Antibody substitutions against a Zixibacteria GIY-YIG domain protein

The target is a GIY-YIG domain-containing protein from unclassified candidate division Zixibacteria, possibly a single domain of it: MPIHYPKHDFIDFYISTVPDKAGVYALWDETEIIFYGWTRDSIRGELYNHKHGRHGSCTRAAVYFNYQPTLFPDYKYRELIREFESEHNRPPRCHES

The starting binder is an antibody Fv: VH: QVQLVESGGGLVKPGGSLRLSCAASGFTDDDGIDTWIRQAPGQGLEWVSYILWSNDDTYYADSVKGRFTISRDNAKNSLFLQMNSLRVEDTAVYYCARLYPTPRKQVWGQGTTVTVSS VL: DIQMTQSPSSLSASVGDRVTITCRASQSVSDSFNWYQQKPGKAPKLLIYAGSRLASGVPSRFSGSGSGTDFTLTISSLQPEDFATYYCQQNLSLENTTFGQGTRLEIK

Predicted starting complex, target first:
Amino acid sequence: MPIHYPKHDFIDFYISTVPDKAGVYALWDETEIIFYGWTRDSIRGELYNHKHGRHGSCTRAAVYFNYQPTLFPDYKYRELIREFESEHNRPPRCHES
Amino acid sequence: QVQLVESGGGLVKPGGSLRLSCAASGFTDDDGIDTWIRQAPGQGLEWVSYILWSNDDTYYADSVKGRFTISRDNAKNSLFLQMNSLRVEDTAVYYCARLYPTPRKQVWGQGTTVTVSS
Amino acid sequence: DIQMTQSPSSLSASVGDRVTITCRASQSVSDSFNWYQQKPGKAPKLLIYAGSRLASGVPSRFSGSGSGTDFTLTISSLQPEDFATYYCQQNLSLENTTFGQGTRLEIK
């Protein structure tokens, strides 16, 4: 399983419950992961940025998120992307634009 | 199936204290929010407090800030509300509720009645 | 502080009617917005979350629409078990949650 934490609705209320820590996160549409992200600063901050369009319209349209705090977010991110690409033969769709 | 049962309500004089309990009969995970919501007689719903499962961060309505304290005991799978300096306007049915990260489910207790009267 | 104003305060309807209840926020709450149903002597029950998403186990005759400041709950064909009080709620942040004053739906 790429990220173990359960999905949350991508709304400000649930984003506000996310720890202010380094880690990785996934953004979802109704059926699949559309974006993987990582940060050395704040998972909560990056999720707010996506929710409010600071990273473009593709990820703003997500409906769920989950996340995993980690001290090595860039390493974990590369594993997540590799696994997704192995399974789907493409990156998540919001990475393609 | 998760159930929540409140207890500790009763009659108390203004300035007094009560401690409400909410016992959960289910699994507690890493992410979720426990909350207290109250309803005065014949009135609507009013949010009182949140506590996060992940880090025990707490949040309070302005009307109770400094007087009420929410807490959890994970070993007992229980939620508490310590209410100090009670006022007549704190008279209400108090519900505990559990908000799961999967957004289609909330679990609510049956409510416990607090009456603040001289 | 975000004020939530429901309309109407009460409403009489017959089984089979289409019913709408509205809620206006004093400022944008984005899609951090829920509808609840409460029957006398019972705890509230979540109907709609994120403005328009149906909660688990809620019949499809219930629907929600709107975003930002103006939200609507619709019951497409009223059933006997739908007579209750309905509350809107904004929960934009953990520090700021408010409910509307309620709408009592009564049998005609």

HC and LC mark the binder's heavy and light chains, each numbered sequentially. The site centres on the target's N-terminal loop and the helix that follows, from Tyr5 to Thr17, where exposed rings sit beside the acidic Asp9 and Asp12. Target Lys51, Tyr64 and Tyr67 lie nearby.

Every structure and binding outcome here comes from computer prediction, not experiment. Each round is compared with the baseline, the best design so far.

Q: HC Pro103 rests against target Asp9, and LC Leu92 against target Asp12. What does HC Pro103Arg/LC Leu92Trp do?

A: The variant is predicted to bind more weakly and is dropped. It has no reliable pose, so there are no contacts to explain why. Placing arginine near an aspartate does not guarantee a salt bridge.

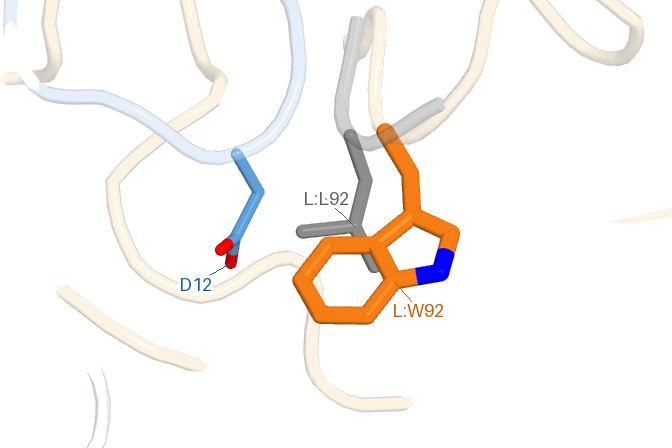
LC Leu92Trp beside target Asp12, with the old side chain gray, the new one orange and the target blue. These views use one predicted model apiece and draw its polar contacts as dashes; a bond that most other predictions lack is treated as absent in the text.

Q: HC Asp30 has no steady target contact, while LC Leu94 lies against target Phe13, Ser16 and Thr17. How does HC Asp30Phe/LC Leu94Arg fare?

A: It is expected to reduce affinity sharply, and the model cannot place it with confidence. A long, charged arginine may suit leucine's partly nonpolar patch poorly.

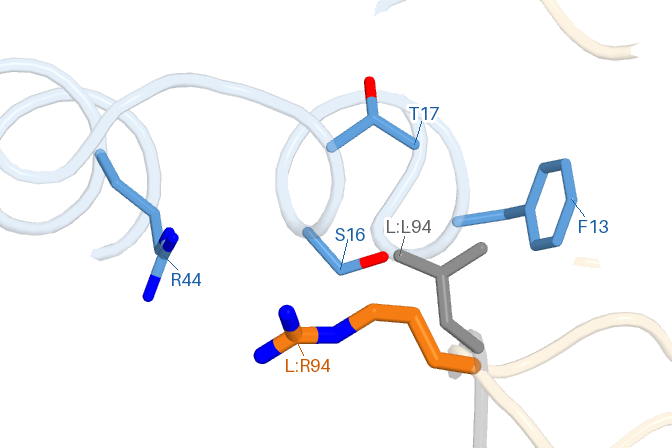
LC Leu94Arg with target Phe13, Ser16, Thr17 and Arg44.

Q: HC Pro101 sits against target Pro6 and His8. What if it changes along with that same leucine, in HC Pro101His/LC Leu94His?

A: Weaker binding is predicted, with an uncertain pose. Proline restricts the backbone, so replacing it could loosen CDR-H3, although either histidine may be responsible.

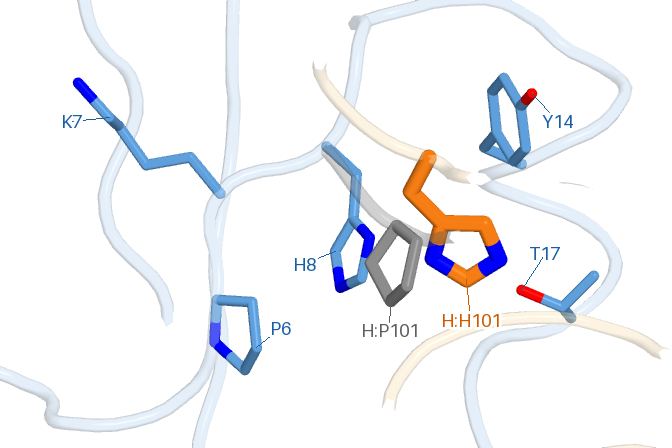
HC Pro101His with target Pro6, Lys7, His8, Tyr14 and Thr17.

Q: HC Tyr50 leans on target Phe13, and LC Leu92 on target Asp12. Does HC Tyr50Phe/LC Leu92Ile matter?

A: Predicted affinity is about the same, and the baseline stays. Both new residues keep the old contacts, suggesting that the tyrosine's hydroxyl and the leucine's exact branching contribute little.

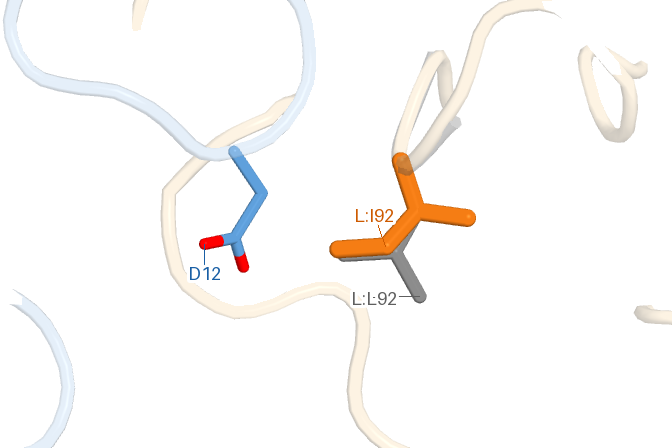
LC Leu92Ile beside target Asp12.

Q: LC Ser32 only grazes target Ile11, Asp12 and Phe13. What comes of changing it and the tyrosine on Phe13, with HC Tyr50Trp/LC Ser32Asn?

A: This pair is predicted to bind far more weakly, and no dependable pose emerges. Both side chains grow, perhaps beyond the room available around target Phe13.

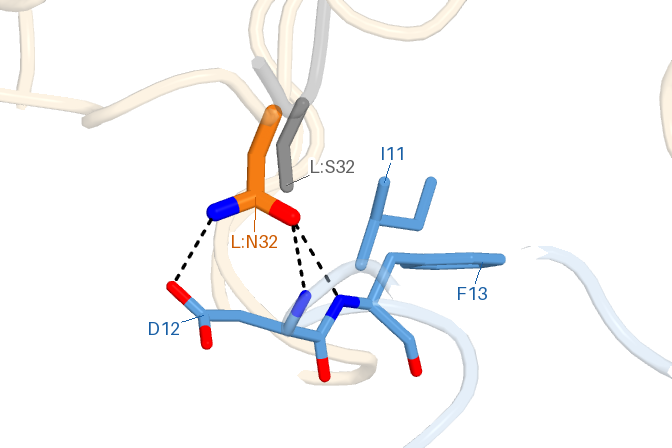
LC Ser32Asn with target Ile11, Asp12 and Phe13.

Q: HC Thr102 brushes target Lys7, while LC Asp31 touches target Ile11 and forms a salt bridge with target Lys51. What about HC Thr102Leu/LC Asp31Glu?

A: Affinity is expected to stay roughly level, so neither substitution is kept. The leucine packs against target Lys7 and Tyr64. The glutamate gives up Ile11 but retains the salt bridge, which apparently accepts either acid.

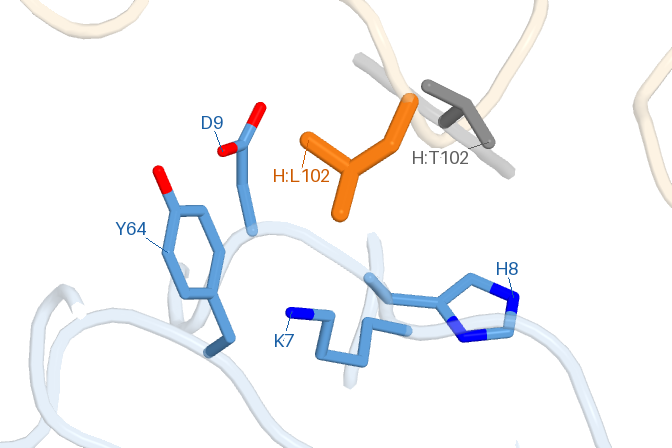
HC Thr102Leu with target Lys7, His8, Asp9 and Tyr64.

Q: LC Leu92 and Leu94 together cover target Asp12, Phe13, Ser16 and Thr17. What happens with LC Leu92Phe/Leu94Tyr?

A: A large loss of affinity is predicted, and the pose is unreliable. Two rigid rings may be too bulky for CDR-L3 to settle against the helix.

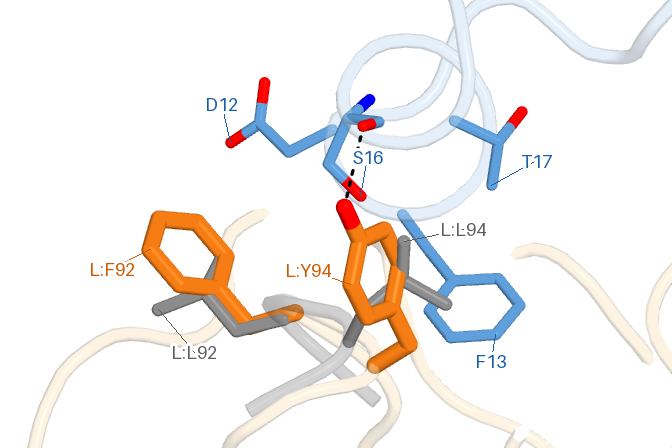
LC Leu92Phe/Leu94Tyr with target Asp12, Phe13, Ser16 and Thr17.

Q: HC Asp31 hydrogen-bonds to target Tyr67, and HC Pro103 rests on target Asp9. What is the effect of HC Asp31Tyr/Pro103Asn?

A: The design is predicted to bind far more tightly and becomes the baseline. HC Tyr31 trades the hydrogen bond for packing against target Tyr5, Pro6 and His8, while HC Asn103 only skims Asp9.

Nearby, the HC Tyr100 backbone bonds to target Tyr14, HC Pro101 gains a backbone-to-backbone hydrogen bond with target Asp9, and HC Thr102 meets target His8. Tyrosine plausibly suits this ring-rich patch, and removing proline may let CDR-H3 resettle, but their contributions cannot be separated.

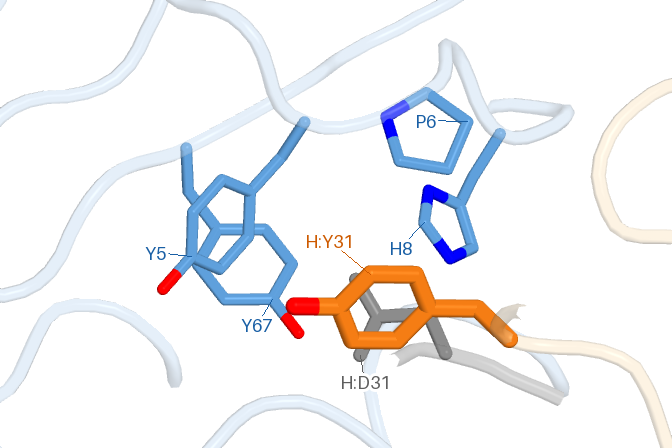
HC Asp31Tyr with target Tyr5, Pro6, His8 and Tyr67.

Q: In the new baseline, HC Leu99 packs against target Phe13 and LC Asp31 pairs with target Lys51. How does HC Leu99Arg/LC Asp31Ile compare?

A: It is expected to reduce affinity greatly, and its placement is uncertain. Likely costs are putting a charge against a nonpolar ring and removing the lysine's partner.

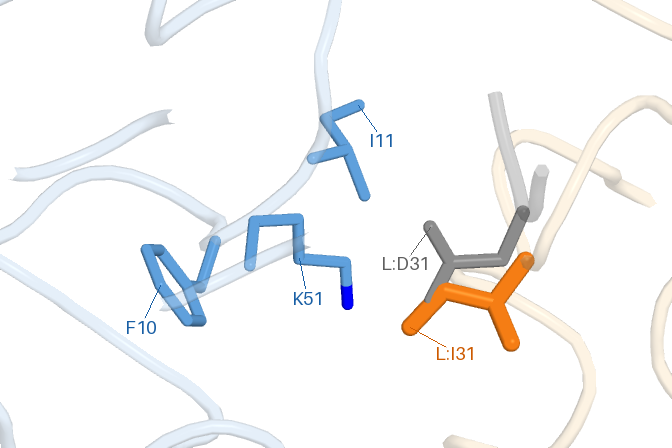
LC Asp31Ile with target Phe10, Ile11 and Lys51.

Q: HC Pro101 touches target His8 and bonds to the Asp9 backbone. What if it changes together with the acid facing target Lys51, in HC Pro101Phe/LC Asp31Leu?

A: Much weaker binding is predicted, without a trustworthy pose. Leucine cannot form the salt bridge, and phenylalanine may fail to preserve the loop's shape.

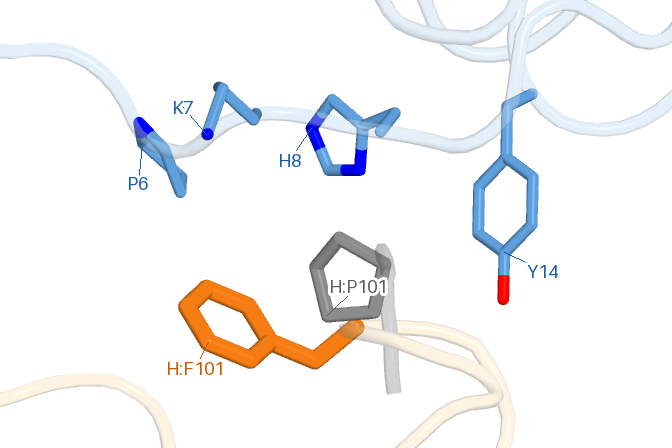
HC Pro101Phe with target Pro6, Lys7, His8 and Tyr14.

Q: HC Leu99 meets target Phe13, and HC Pro101 meets target His8 and Asp9. Where does HC Leu99Thr/Pro101Glu lead?

A: The variant is predicted to bind far more weakly. The threonine's backbone bonds to target Tyr14, while the glutamate touches target Pro6 and bonds through its backbone to His8. HC Tyr100 and Asn103 gain contacts too.

However, HC positions 99 and 33 both lose target Phe13, and HC Tyr31 loses target Tyr5 and His8. The new hydrogen bonds apparently cannot make up for the lost packing.

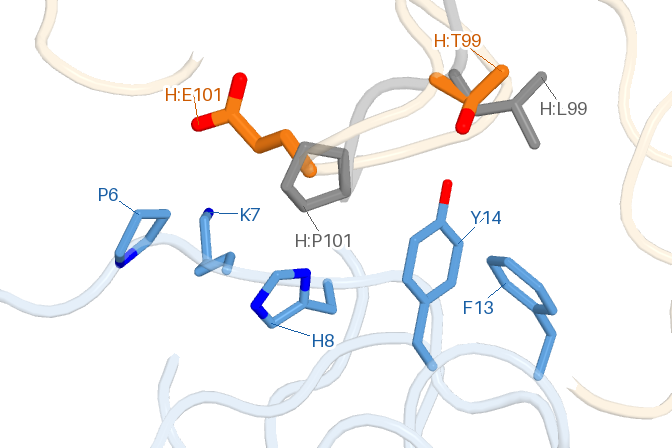
HC Leu99Thr/Pro101Glu with target Pro6, Lys7, His8, Phe13 and Tyr14.

Q: LC Ser32 now hydrogen-bonds to the backbone of target Asp12 and Phe13, and LC Asn91 lies against Phe13. What does LC Ser32Gly/Asn91Ile bring?

A: Predicted affinity falls. The isoleucine packs against target Ile11 and Phe13, and LC Thr97 reaches Phe13, but the glycine makes no lasting contact. HC Tyr31 also loses target His8, and HC Thr102 loses Lys7. The serine's hydroxyl may be worth more than the added nonpolar surface.

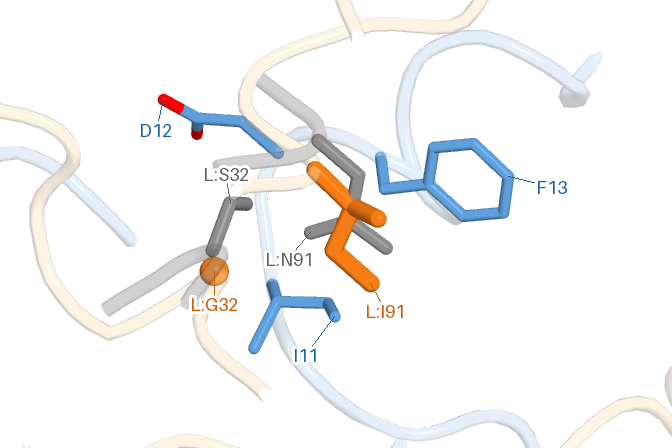
LC Ser32Gly/Asn91Ile with target Ile11, Asp12 and Phe13.

Q: HC Thr102 sits against target Lys7, His8 and Tyr64, while LC Ser32 holds the helix backbone. How about HC Thr102Glu/LC Ser32Tyr?

A: This is expected to reduce affinity steeply, and the pose is unresolved. Tyrosine probably cannot fit where serine approaches the backbone so closely, though the glutamate may contribute.

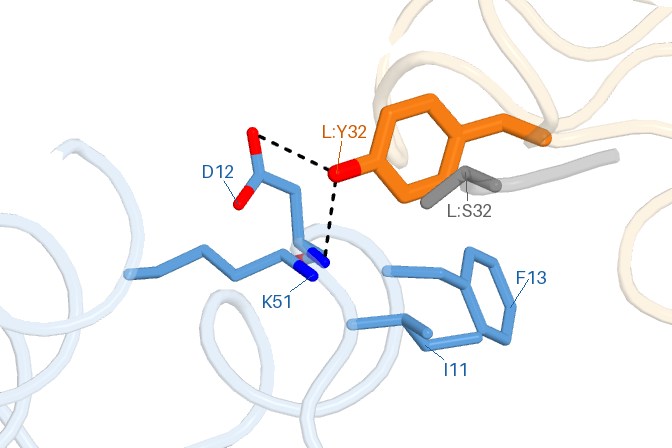
LC Ser32Tyr with target Ile11, Asp12, Phe13 and Lys51.

Q: With HC Pro101 on target His8 and Asp9, and LC Leu92 on target Asp12, what follows from HC Pro101Arg/LC Leu92Tyr?

A: Binding is predicted to be much weaker. Yet the arginine keeps proline's contacts, adds target Pro6 and hydrogen-bonds to His8. The tyrosine stays on target Asp12, which also gains a bond from LC Ser30. HC Tyr31 does lose target His8, but the contacts do not explain so large a drop.

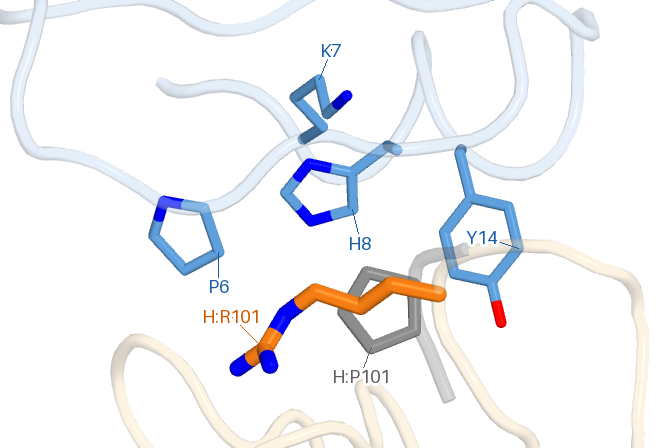
HC Pro101Arg with target Pro6, Lys7, His8 and Tyr14.

Q: LC Ser30 is just within reach of target Asp12, Lys51 and His52, and HC Thr102 contacts target Lys7, His8 and Tyr64. What does HC Thr102His/LC Ser30Arg change?

A: The pair is expected to reduce affinity. The arginine forms a salt bridge with target Asp12 and lies against His52, but the histidine only grazes Lys7 and Asp9, and HC Tyr31 leaves Tyr5. Looser packing on the target's loop seems to outweigh the new charge pair.

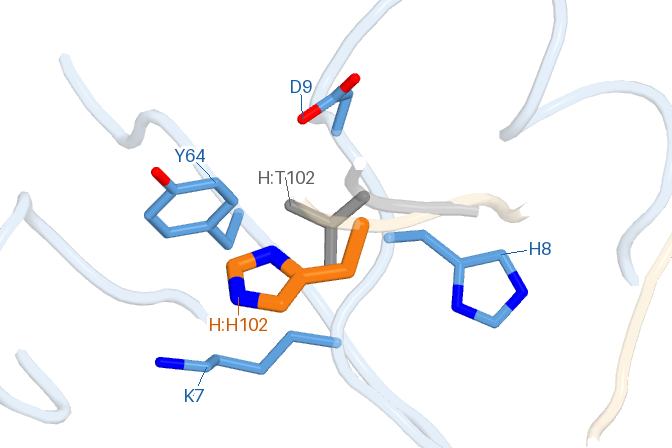
HC Thr102His with target Lys7, His8, Asp9 and Tyr64.

Q: LC Asn91 contacts target Phe13, and LC Ser93 lightly touches Phe13 and Ser16. How does LC Asn91Phe/Ser93Tyr do?

A: It is predicted to bind far more weakly, with no settled pose. Crowding from the added rings is a plausible cause.

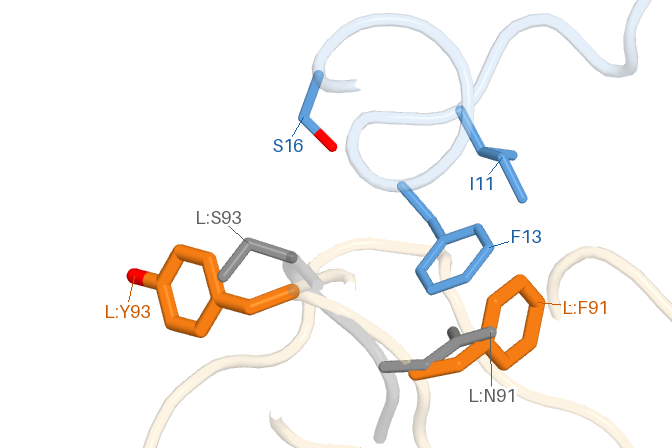
LC Asn91Phe/Ser93Tyr with target Ile11, Phe13 and Ser16.

Q: LC Arg53 now brushes target Val63, and LC Leu94 rests on target Phe13 and Thr17. What results from LC Arg53His/Leu94Ser?

A: Predicted affinity drops sharply, and the pose is in doubt. Serine may be too small and polar to cover the helix, while histidine lacks arginine's reach and dependable charge.

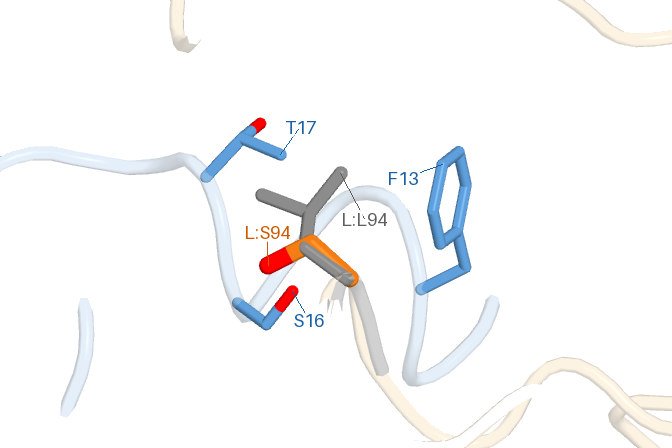
LC Leu94Ser with target Phe13, Ser16 and Thr17.

Q: HC Arg104 now forms a salt bridge with target Glu30, and LC Leu94 lies on target Phe13 and Thr17. What is the outcome of HC Arg104Gln/LC Leu94Ile?

A: It is expected to enhance affinity and becomes the baseline. The glutamine has no steady target contact. The isoleucine leaves target Phe13, keeps Thr17 and bonds through its backbone to Ser16.

HC Pro101 gains target Pro6 and the HC Asn103 backbone bonds to target Asp9, while HC Tyr31 loses His8 and LC Ser32 loses its bond to Phe13. Target Glu30 pairs with LC Arg53 instead, which may make HC Arg104 dispensable. Neither substitution can be credited alone.

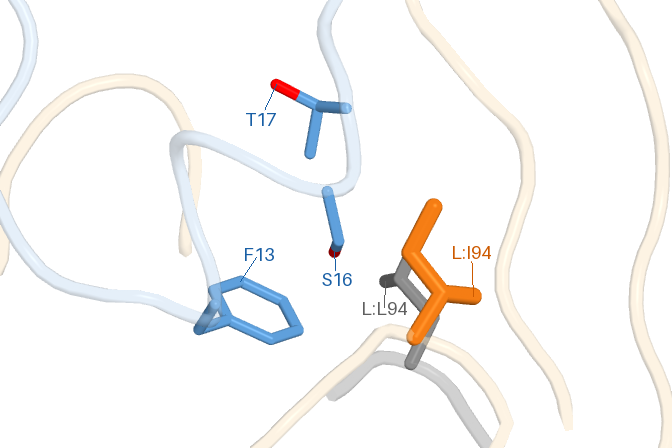
LC Leu94Ile with target Phe13, Ser16 and Thr17.

The best design overall carries HC Asp31Tyr/Pro103Asn/Arg104Gln and LC Leu94Ile. It has a confidently modelled interface and is predicted to bind far more tightly than the start.

Its sequence is: VH: QVQLVESGGGLVKPGGSLRLSCAASGFTDDYGIDTWIRQAPGQGLEWVSYILWSNDDTYYADSVKGRFTISRDNAKNSLFLQMNSLRVEDTAVYYCARLYPTNQKQVWGQGTTVTVSS VL: DIQMTQSPSSLSASVGDRVTITCRASQSVSDSFNWYQQKPGKAPKLLIYAGSRLASGVPSRFSGSGSGTDFTLTISSLQPEDFATYYCQQNLSIENTTFGQGTRLEIK

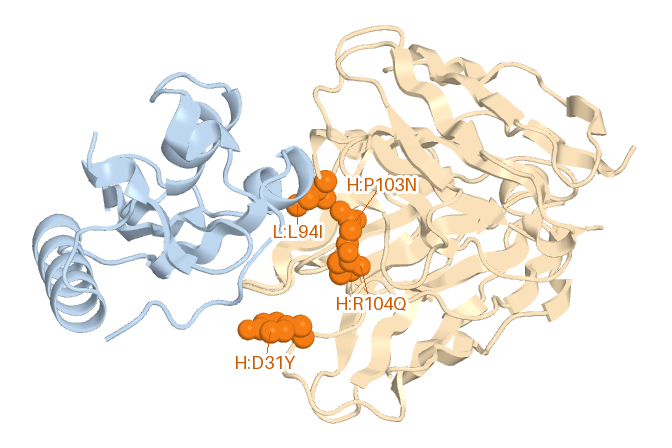
The final complex, with the target pale blue, the binder pale orange and the changed side chains as orange spheres.

So what does this target want? Along its N-terminal loop, the predictions favor rings: HC Tyr31, Trp53, Tyr100 and Pro101 together cover target Tyr5, Pro6 and His8. They also favor a CDR-H3 that hydrogen-bonds to target Asp9 and Tyr14, through its backbone and the side chain of HC Asn103, with a compact threonine at HC 102.

On the helix, they favor modest side chains. Target Phe13 is held by HC Leu99, LC Asn91 and a single ring at HC 50. Leucine or isoleucine suits LC 92 and 94, and serine suits LC 32. At the edges, an acid at LC 31 pairs with target Lys51, and LC Arg53 with target Glu30.

Since every substitution came with a partner, the cautions are inferences. The predictions disfavor replacing HC Pro101 or Leu99, removing the acid at LC 31, and putting aromatic rings at LC 91 to 94. Extra contacts alone are a poor guide, especially when packing on the target's loop is lost in exchange.